The target was the PRC barrel domain of ribosome maturation factor RimM from Ligilactobacillus salivarius: DGNYYHHQIIGLDVFSEDNNYIGVIKEIMSPGANDVWVVKRKGSSDLLLPAIKDVIKKIDLEQNKVIIELLDGL

The starting design was an 85-residue minibinder: QSSSFRREFLGGLMSLESFKRFARMLFREINARLSDPSSGLSAEDRRRLRRLKELILDQFRDMLPEGGISAEEARREMEELLREQ

This is the structural model for those sequences.
Amino acid sequence: DGNYYHHQIIGLDVFSEDNNYIGVIKEIMSPGANDVWVVKRKGSSDLLLPAIKDVIKKIDLEQNKVIIELLDGL
Amino acid sequence: QSSSFRREFLGGLMSLESFKRFARMLFREINARLSDPSSGLSAEDRRRLRRLKELILDQFRDMLPEGGISAEEARREMEELLREQ
């Protein structure tokens, strides 16, 4: 389900489907048709995620995390 | 099992080609909004959109091979991508 307020998403820990930690969502931006989630990473540039179902696989507010998958073909 | 191993381990969660398409779309959307005085953007909105463009360039530089390019070179390369139809 994609019906979440921004304050519910900001601060979530981001993990890959293999359960590798990626970073924390620090900001959501809305430049046009799709929102972009900005993930702060340690030692790397911020990671920009298109907030679409192909990328955002699961949101678990109880565990304060979101599972993502980024594919080569997007 | 998972296609995640075909992605780069070191935080390269998206191929360079996929990132370029994503970045081009974002730059076009951002530039259109920033250049349109009737868009209704606040000063804060404009600052956030300009910062998003900088974040795109930062990620682009991180995805390039060892040796990298300067921020100015990354900007020029992105501008060239925007000219492609």

The site centered on a hydrophobic patch of the target's strands, including Met29, Val36 and Leu48, beside a loop carrying Pro31. Binder helices 2 and 3 covered it, while a binder loop reached target Leu47 and Leu70. Target Glu27, Ser45 and Asp72 offered polar partners around the edge.

All structures and outcomes were computed rather than measured, each effect reflecting a model's assessment of the predicted interface. Each trial modified the baseline, the best design up to that point. Substitutions always refer to the binder.

## Trial 1: Positions 13 and 52

The variant with Leu13 to Phe and Leu52 to Phe was predicted to bind worse and was dropped. In the binder loop, Phe13 left target Ile22 and Leu70 and lay along Leu47 to Pro50. On helix 3, Phe52 gained target Val36, which binder Leu26 lost. The larger rings may have displaced neighboring packing.

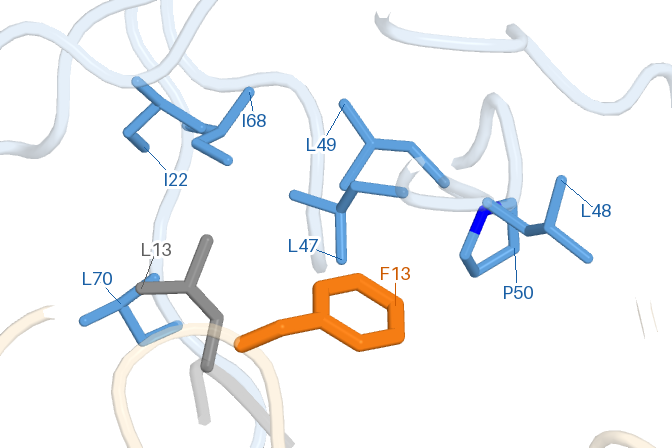
Leu13 to Phe near target Ile22, Leu47 to Pro50 and Leu70, with the old side chain gray, the new orange and target residues blue. The close-ups each come from a single predicted structure, whose polar contacts are dashed; a bond that most other predictions lack is treated as absent in the text.

## Trial 2: Positions 13 and 22

Once Leu13 to Phe and Phe22 to Tyr were introduced, the predicted interaction strengthened slightly, and both entered the baseline. This time Phe13 kept target Leu47 and Leu70, losing Ile22. Tyr22 on helix 2 retained target Leu48 and Pro50 but left Val36. Binder Met14 also reached Pro50, so the benefit may have come from redistributed packing.

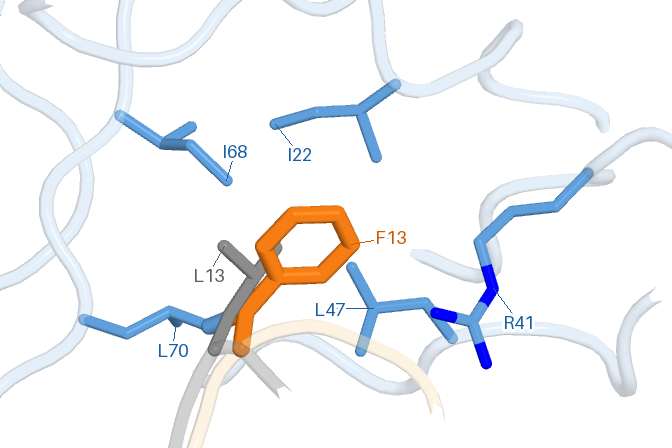
Leu13 to Phe near target Ile22, Arg41, Leu47, Ile68 and Leu70.

## Trial 3: Positions 10, 18 and 49

Leu10 to Gln, Ser18 to Ala and Leu49 to Phe gave slightly tighter predicted binding and were kept. Position 10 on helix 1 had no stable contact either way. Ala18 on helix 2 replaced a hydrogen bond to target Asp72 with packing. Phe49 on helix 3 covered target Ser30 as well as Pro31, plausibly because a flat ring suits that loop.

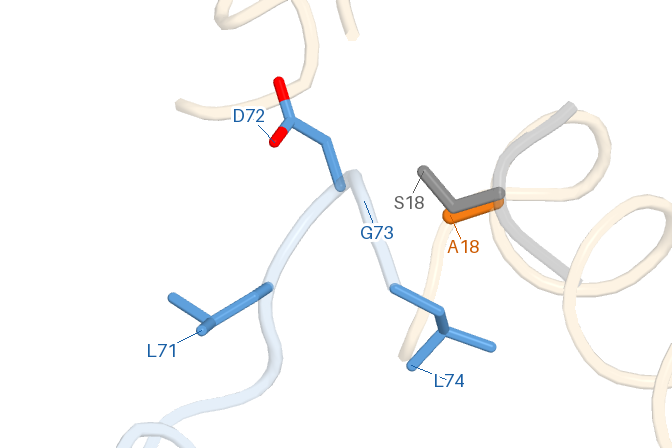
Ser18 to Ala beside target Leu71 to Leu74.

## Trial 4: Position 5

Phe5 to Glu had essentially no effect on predicted binding and was not kept. Neither side chain on helix 1 held the target steadily. Binder Ser3 and Arg6 gained polar contacts with target Asp72, without evident benefit.

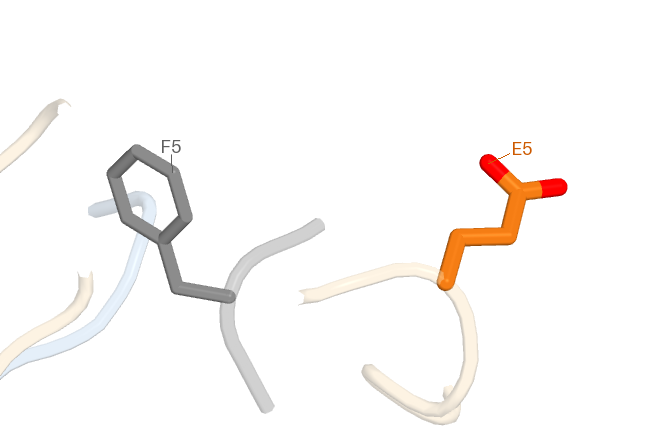
Phe5 to Glu, with the old binder overlaid on the new pose and no target residue nearby.

## Trial 5: Positions 5 and 29

With Phe5 to Ala and Glu29 to Arg in place, the binder was predicted to underperform the baseline, which stood. Position 5 remained unengaged. On helix 2, Arg29 lay against target Pro31 instead of Gly32, while binder Ile30 and Leu52 lost Pro31. The long arginine may have crowded its hydrophobic neighbors away.

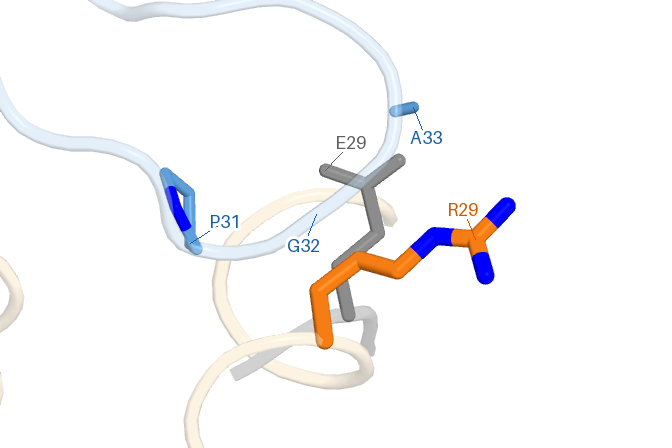
Glu29 to Arg beside target Pro31, Gly32 and Ala33.

## Trial 6: Positions 18 and 62

For Ala18 to Tyr with Asp62 to Asn, the predicted verdict was strongly unfavorable, and both were discarded. Asp62 on helix 3 had hydrogen-bonded to the backbone and side chain of target Ser45; Asn62 only grazed it. Tyr18 lost alanine's contact with target Asp72, and the binder shifted. Either the weaker, neutral acceptor at 62 or the bulk at 18 could have been responsible.

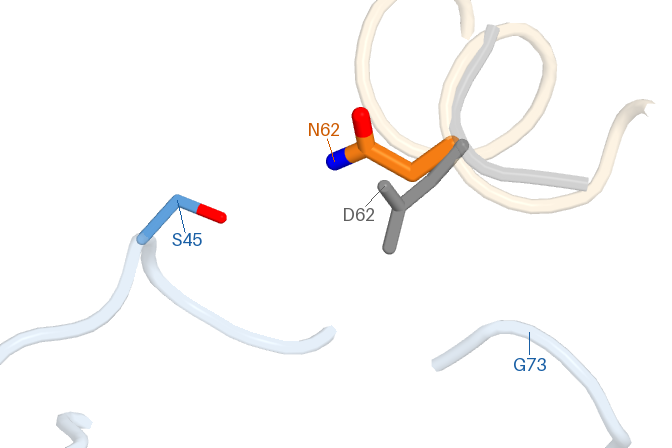
Asp62 to Asn near target Ser45 and Gly73, with the old binder overlaid on the new pose.

## Trial 7: Positions 52 and 65

The variant with Leu52 to Phe and Pro65 to Ala was predicted to bind better and became the baseline. Phe52 kept leucine's target partners, Met29, Pro31, Val36 and Leu48, but the binder resettled, bringing its Arg48 and Phe49 onto Met29. Position 65 made no lasting contact, although removing proline may have steadied helix 3. Phe52 had also appeared in the unfavorable first trial, so its value may depend on context, or Ala65 may have supplied the gain.

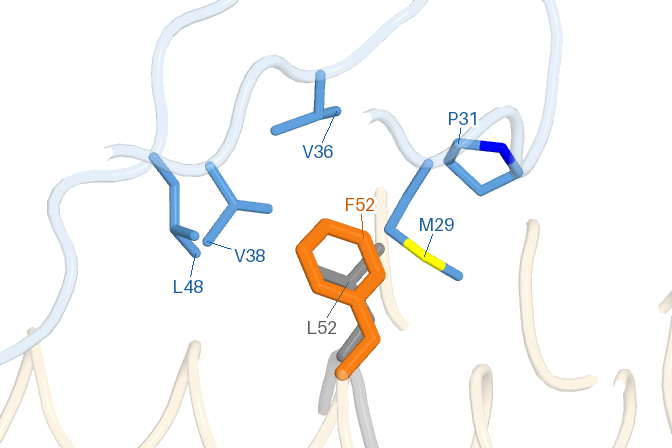
Leu52 to Phe among target Met29, Pro31, Val36, Val38 and Leu48.

## Trial 8: Position 24

Once Arg24 to Lys was introduced, the modelled interaction strengthened slightly, and lysine was carried forward. This helix 2 position stayed positively charged and had no stable target partner before or after. The binder moved, but the contacts did not explain the gain.

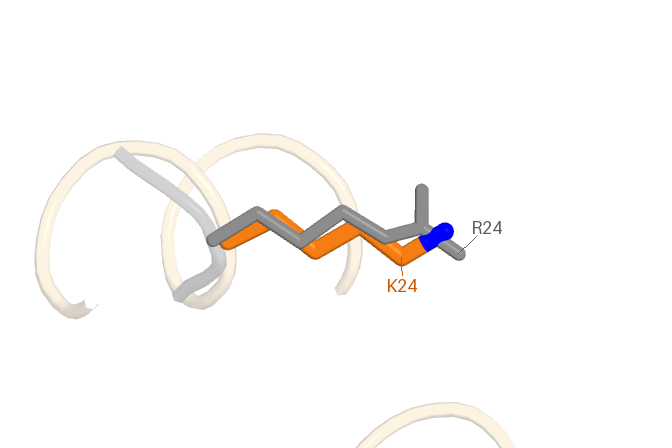
Arg24 to Lys, with no target residue close enough to draw.

## Trial 9: Positions 13, 29 and 52

Phe13 to Glu, Glu29 to Asp and Phe52 to Leu left predicted binding on par with the baseline and were not adopted. Phe13 had come to rest against target Leu47, Leu49, Pro50, Val55 and Leu70; glutamate only brushed Leu70. Asp29 kept target Pro31 and Gly32, while Leu52 lost Val36. New contacts in the shifted pose, including binder Tyr22 against target Leu48, may have compensated.

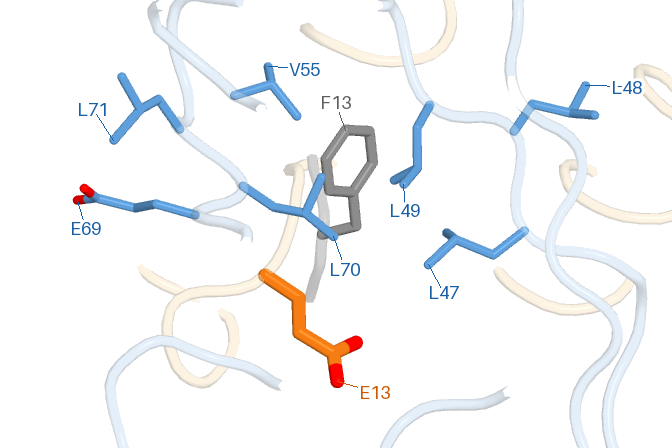
Phe13 to Glu near target Leu47, Leu49, Val55 and Leu70.

## Trial 10: Position 48

Arg48 to Asn weakened predicted binding, so arginine stayed. From helix 3 it had formed a salt bridge with target Glu27, hydrogen-bonded to the Ile28 backbone and leaned on Met29. Asparagine only skimmed Met29. This isolated substitution suggested that the strand edge favored arginine's reach and positive charge.

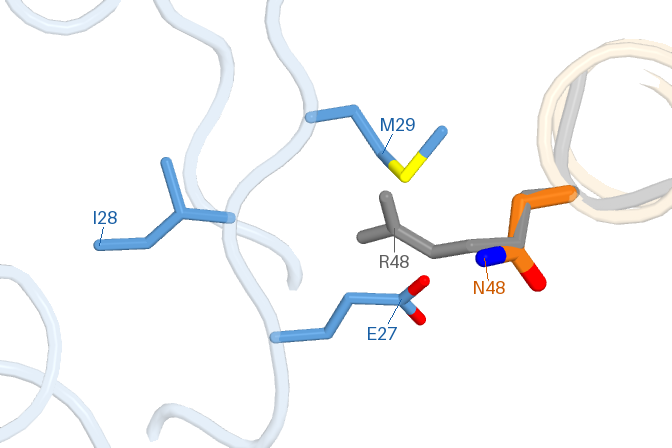
Arg48 to Asn beside target Glu27, Ile28 and Met29.

## Trial 11: Position 13

With Phe13 to Tyr in place, the binder was predicted to match the baseline, which was retained. The ring kept the same hydrophobic partners. A hydrogen bond to the target Leu48 backbone appeared while the backbone bond to target Leu71 disappeared, perhaps an even exchange.

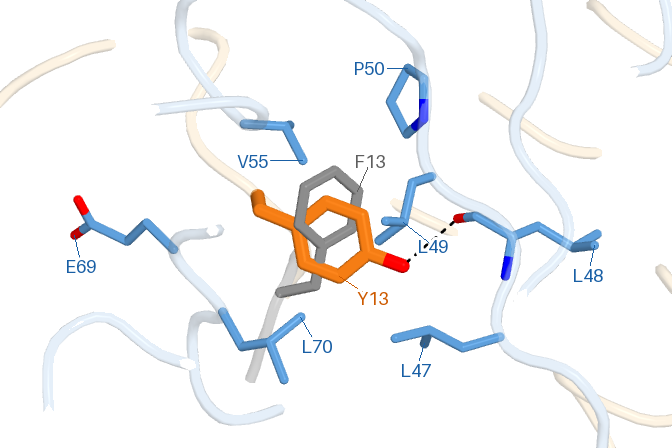
Phe13 to Tyr near target Leu47 to Pro50, Val55 and Leu70, with the old binder overlaid on the new pose.

## Trial 12: Positions 21, 29 and 55

For Arg21 to Met, Glu29 to Val and Leu55 to Asn, the computed verdict was strongly unfavorable, and none was kept. Met21 on helix 2 could not replace arginine's hydrogen bond to the target Gly73 backbone. Val29 retained target Pro31 and Gly32, and Asn55 on helix 3 traded marginal packing for a hydrogen bond to target Asp46. That bond apparently could not offset the losses, which included much of binder Phe13's packing.

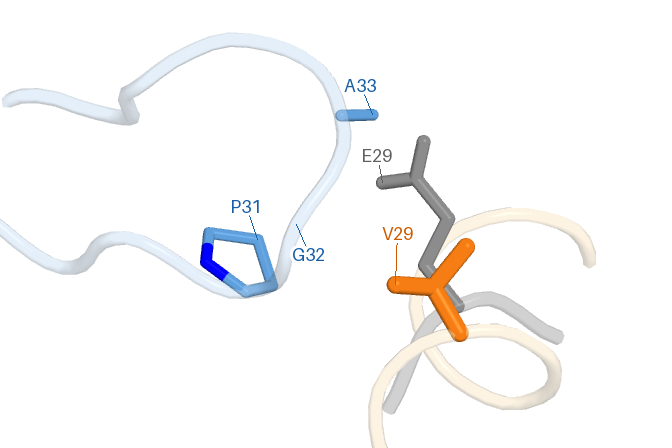
Glu29 to Val beside target Pro31, Gly32 and Ala33.

## Trial 13: Position 62

The Asp62 to Ile variant was predicted to bind far worse and was rejected. Isoleucine's side chain cannot hydrogen-bond, and the bonds to target Ser45 vanished. Binder Phe13 also lost target Leu49, Pro50 and Val55. Consistent with trial 6, aspartate appeared to be an anchor that helped position the wider interface.

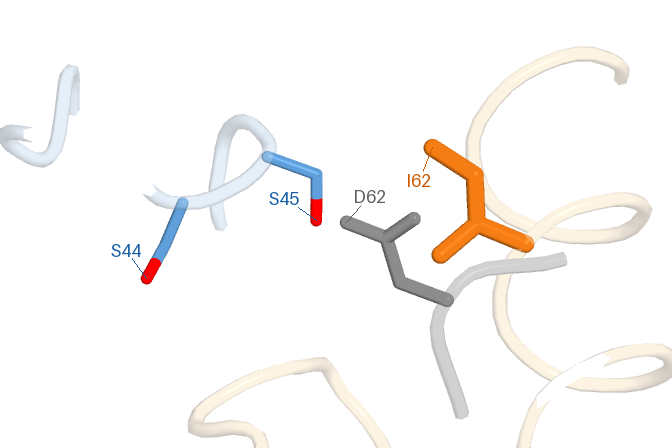
Asp62 to Ile beside target Ser44 and Ser45.

## Trial 14: Positions 9 and 19

Once Phe9 to Ile and Phe19 to Leu were introduced, the predicted interaction weakened greatly, and the baseline stood. Position 9 on helix 1 lost its backbone hydrogen bond to target Arg41, and position 19 on helix 2 lost a faint contact with target Leu48. Binder Arg51 also lost its salt bridge to target Glu27. Since the rings themselves had little target contact, they may have supported the binder's fold.

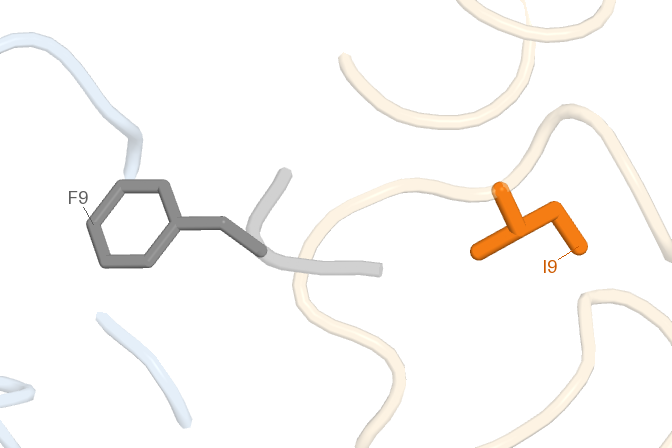
Phe9 to Ile, with the old binder overlaid on the new pose and no target residue nearby.

## Trial 15: Positions 33 and 59

Arg33 to Phe with Gln59 to Leu gave far looser predicted binding and was discarded. Arg33 on helix 2 had hydrogen-bonded to the target backbone at Ser30, and Gln59 on helix 3 at Leu48. Neither new side chain can donate such a bond, a plausible cause, but the modelled complex was too uncertain to assign new contacts.

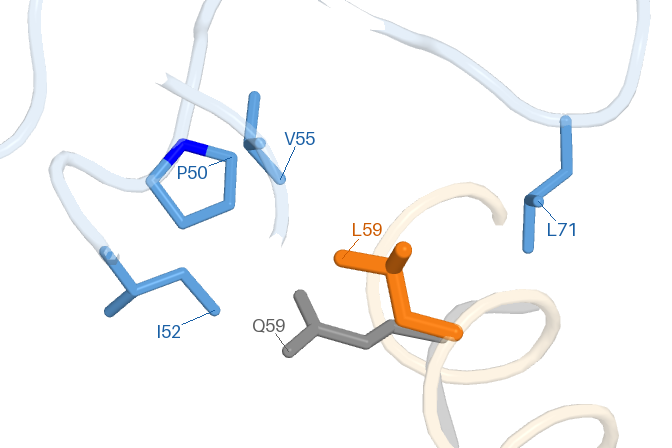
Gln59 to Leu near target Pro50, Ile52, Val55 and Leu71, with the old binder overlaid on the new pose.

## Trial 16: Positions 50 and 71

Arg50 to Glu with Ala71 to Pro made little difference to predicted binding, and neither was kept. These positions, on helices 3 and 4, lacked stable target contacts in both designs, which may explain why a charge reversal and a proline were tolerated. Binder Phe13 lost some packing, while Phe9 gained target Leu71.

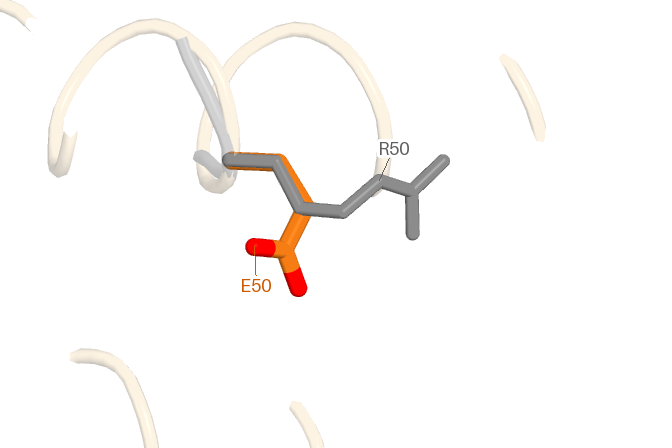
Arg50 to Glu, with no target residue close enough to draw.

## Trial 17: Positions 15 and 52

With Ser15 to Tyr and Phe52 to Trp in place, the binder was predicted to fall far below the baseline, and both were dropped. Tyr15 in the loop exchanged a hydrogen bond to target Asp72 for packing against Asp72 and Gly73. Trp52 left target Val36 and Leu48 for Glu27 and Ser30 as the binder shifted. Tryptophan may have been too large for the patch, although its effect was not isolated.

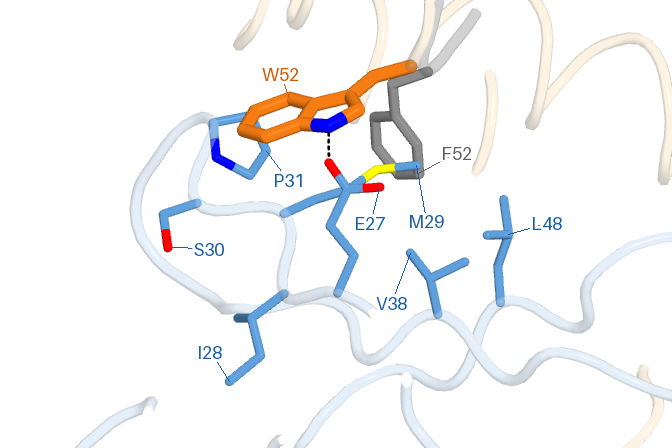
Phe52 to Trp near target Glu27 to Pro31, Val38 and Leu48.

## Trial 18: Positions 13 and 52

For Phe13 to Glu with Phe52 to Leu, the predicted verdict was neutral, and the baseline stayed. As in trial 9, position 13 gave up its hydrophobic packing and position 52 lost target Val36. Here binder Ser4 and Phe5 gained hydrogen bonds to target Asp72, possibly compensating. Extensive contacts evidently did not make Phe13 indispensable.

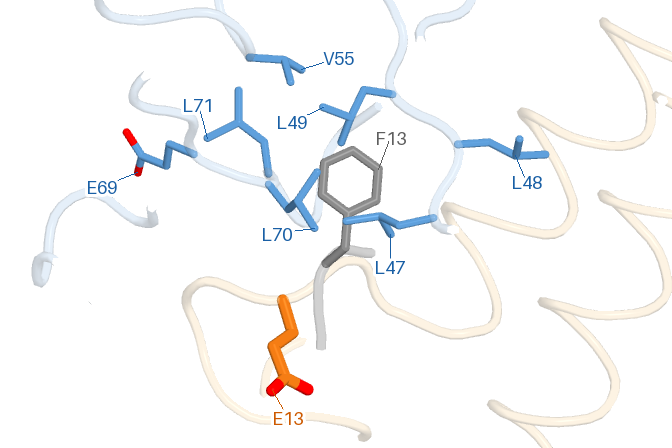
Phe13 to Glu near target Leu47, Leu49, Val55 and Leu70.

## Trial 19: Positions 8, 52 and 56

The variant with Glu8 to Tyr, Phe52 to Val and Ile56 to Val was predicted to bind far worse and was rejected. Glu8 on helix 1 had no stable partner, whereas Phe52 and Ile56 on helix 3 had both covered target Leu48. Shrinking them together may have underfilled the central patch, but no reliable arrangement emerged to check this.

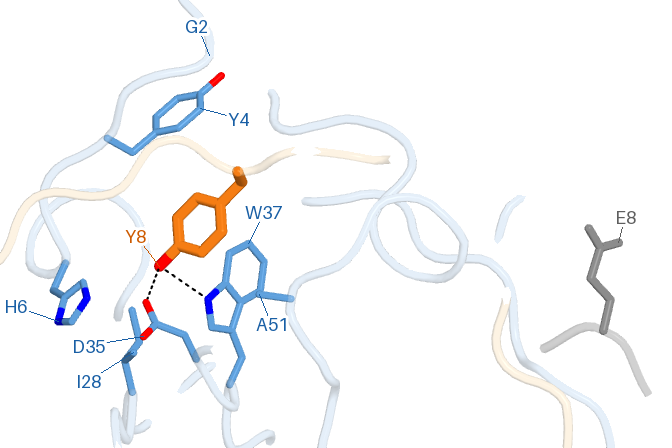
Glu8 to Tyr near target Tyr4, His6, Asp35 and Trp37, with the old binder overlaid on the new pose.

## The resulting design

The best design overall came from trial 8: QSSSFRREFQGGFMSLEAFKRYAKMLFREINARLSDPSSGLSAEDRRRFRRFKELILDQFRDMLAEGGISAEEARREMEELLREQ

It carried Leu10 to Gln, Leu13 to Phe, Ser18 to Ala, Phe22 to Tyr, Arg24 to Lys, Leu49 to Phe, Leu52 to Phe and Pro65 to Ala. Its interface was confidently modelled, and its predicted binding was far better than the starting design's.

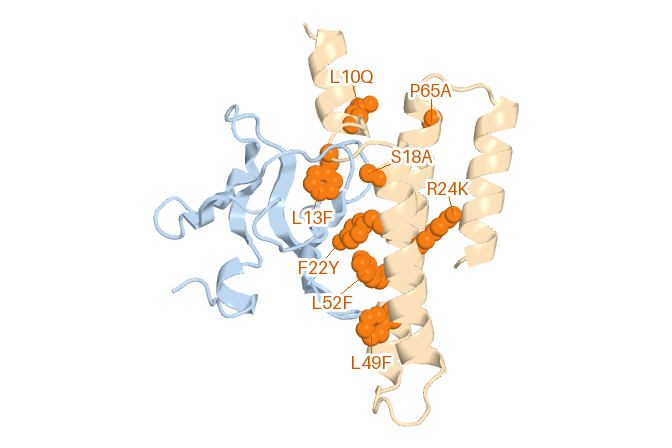
The final complex, with the target pale blue, the binder pale orange and side chains that differ from the start as orange spheres.

## What this target wanted

The predictions favored a hydrophobic face on binder helix 3, with Phe49, Phe or Leu at 52, and Ile56 together covering target Met29, Pro31, Val36 and Leu48. Polar anchors flanked that face. Single substitutions supported a long, positive Arg48 at target Glu27 and, most strongly, the hydrogen-bond acceptor Asp62 at target Ser45. Combined substitutions suggested, less firmly, keeping the binder's donors Arg21, Arg33 and Gln59 for the target backbone, along with its aromatic Phe9 and Phe19.

Binder position 13 was more forgiving: Phe and Tyr fared alike, and Glu was tolerated alongside Leu52. The predictions argued against a short, neutral side chain at 48 or a hydrophobic one at 62. Although tested only with other changes, Trp at 52, Val at both 52 and 56, Tyr at 18 and Arg at 29 also looked best avoided.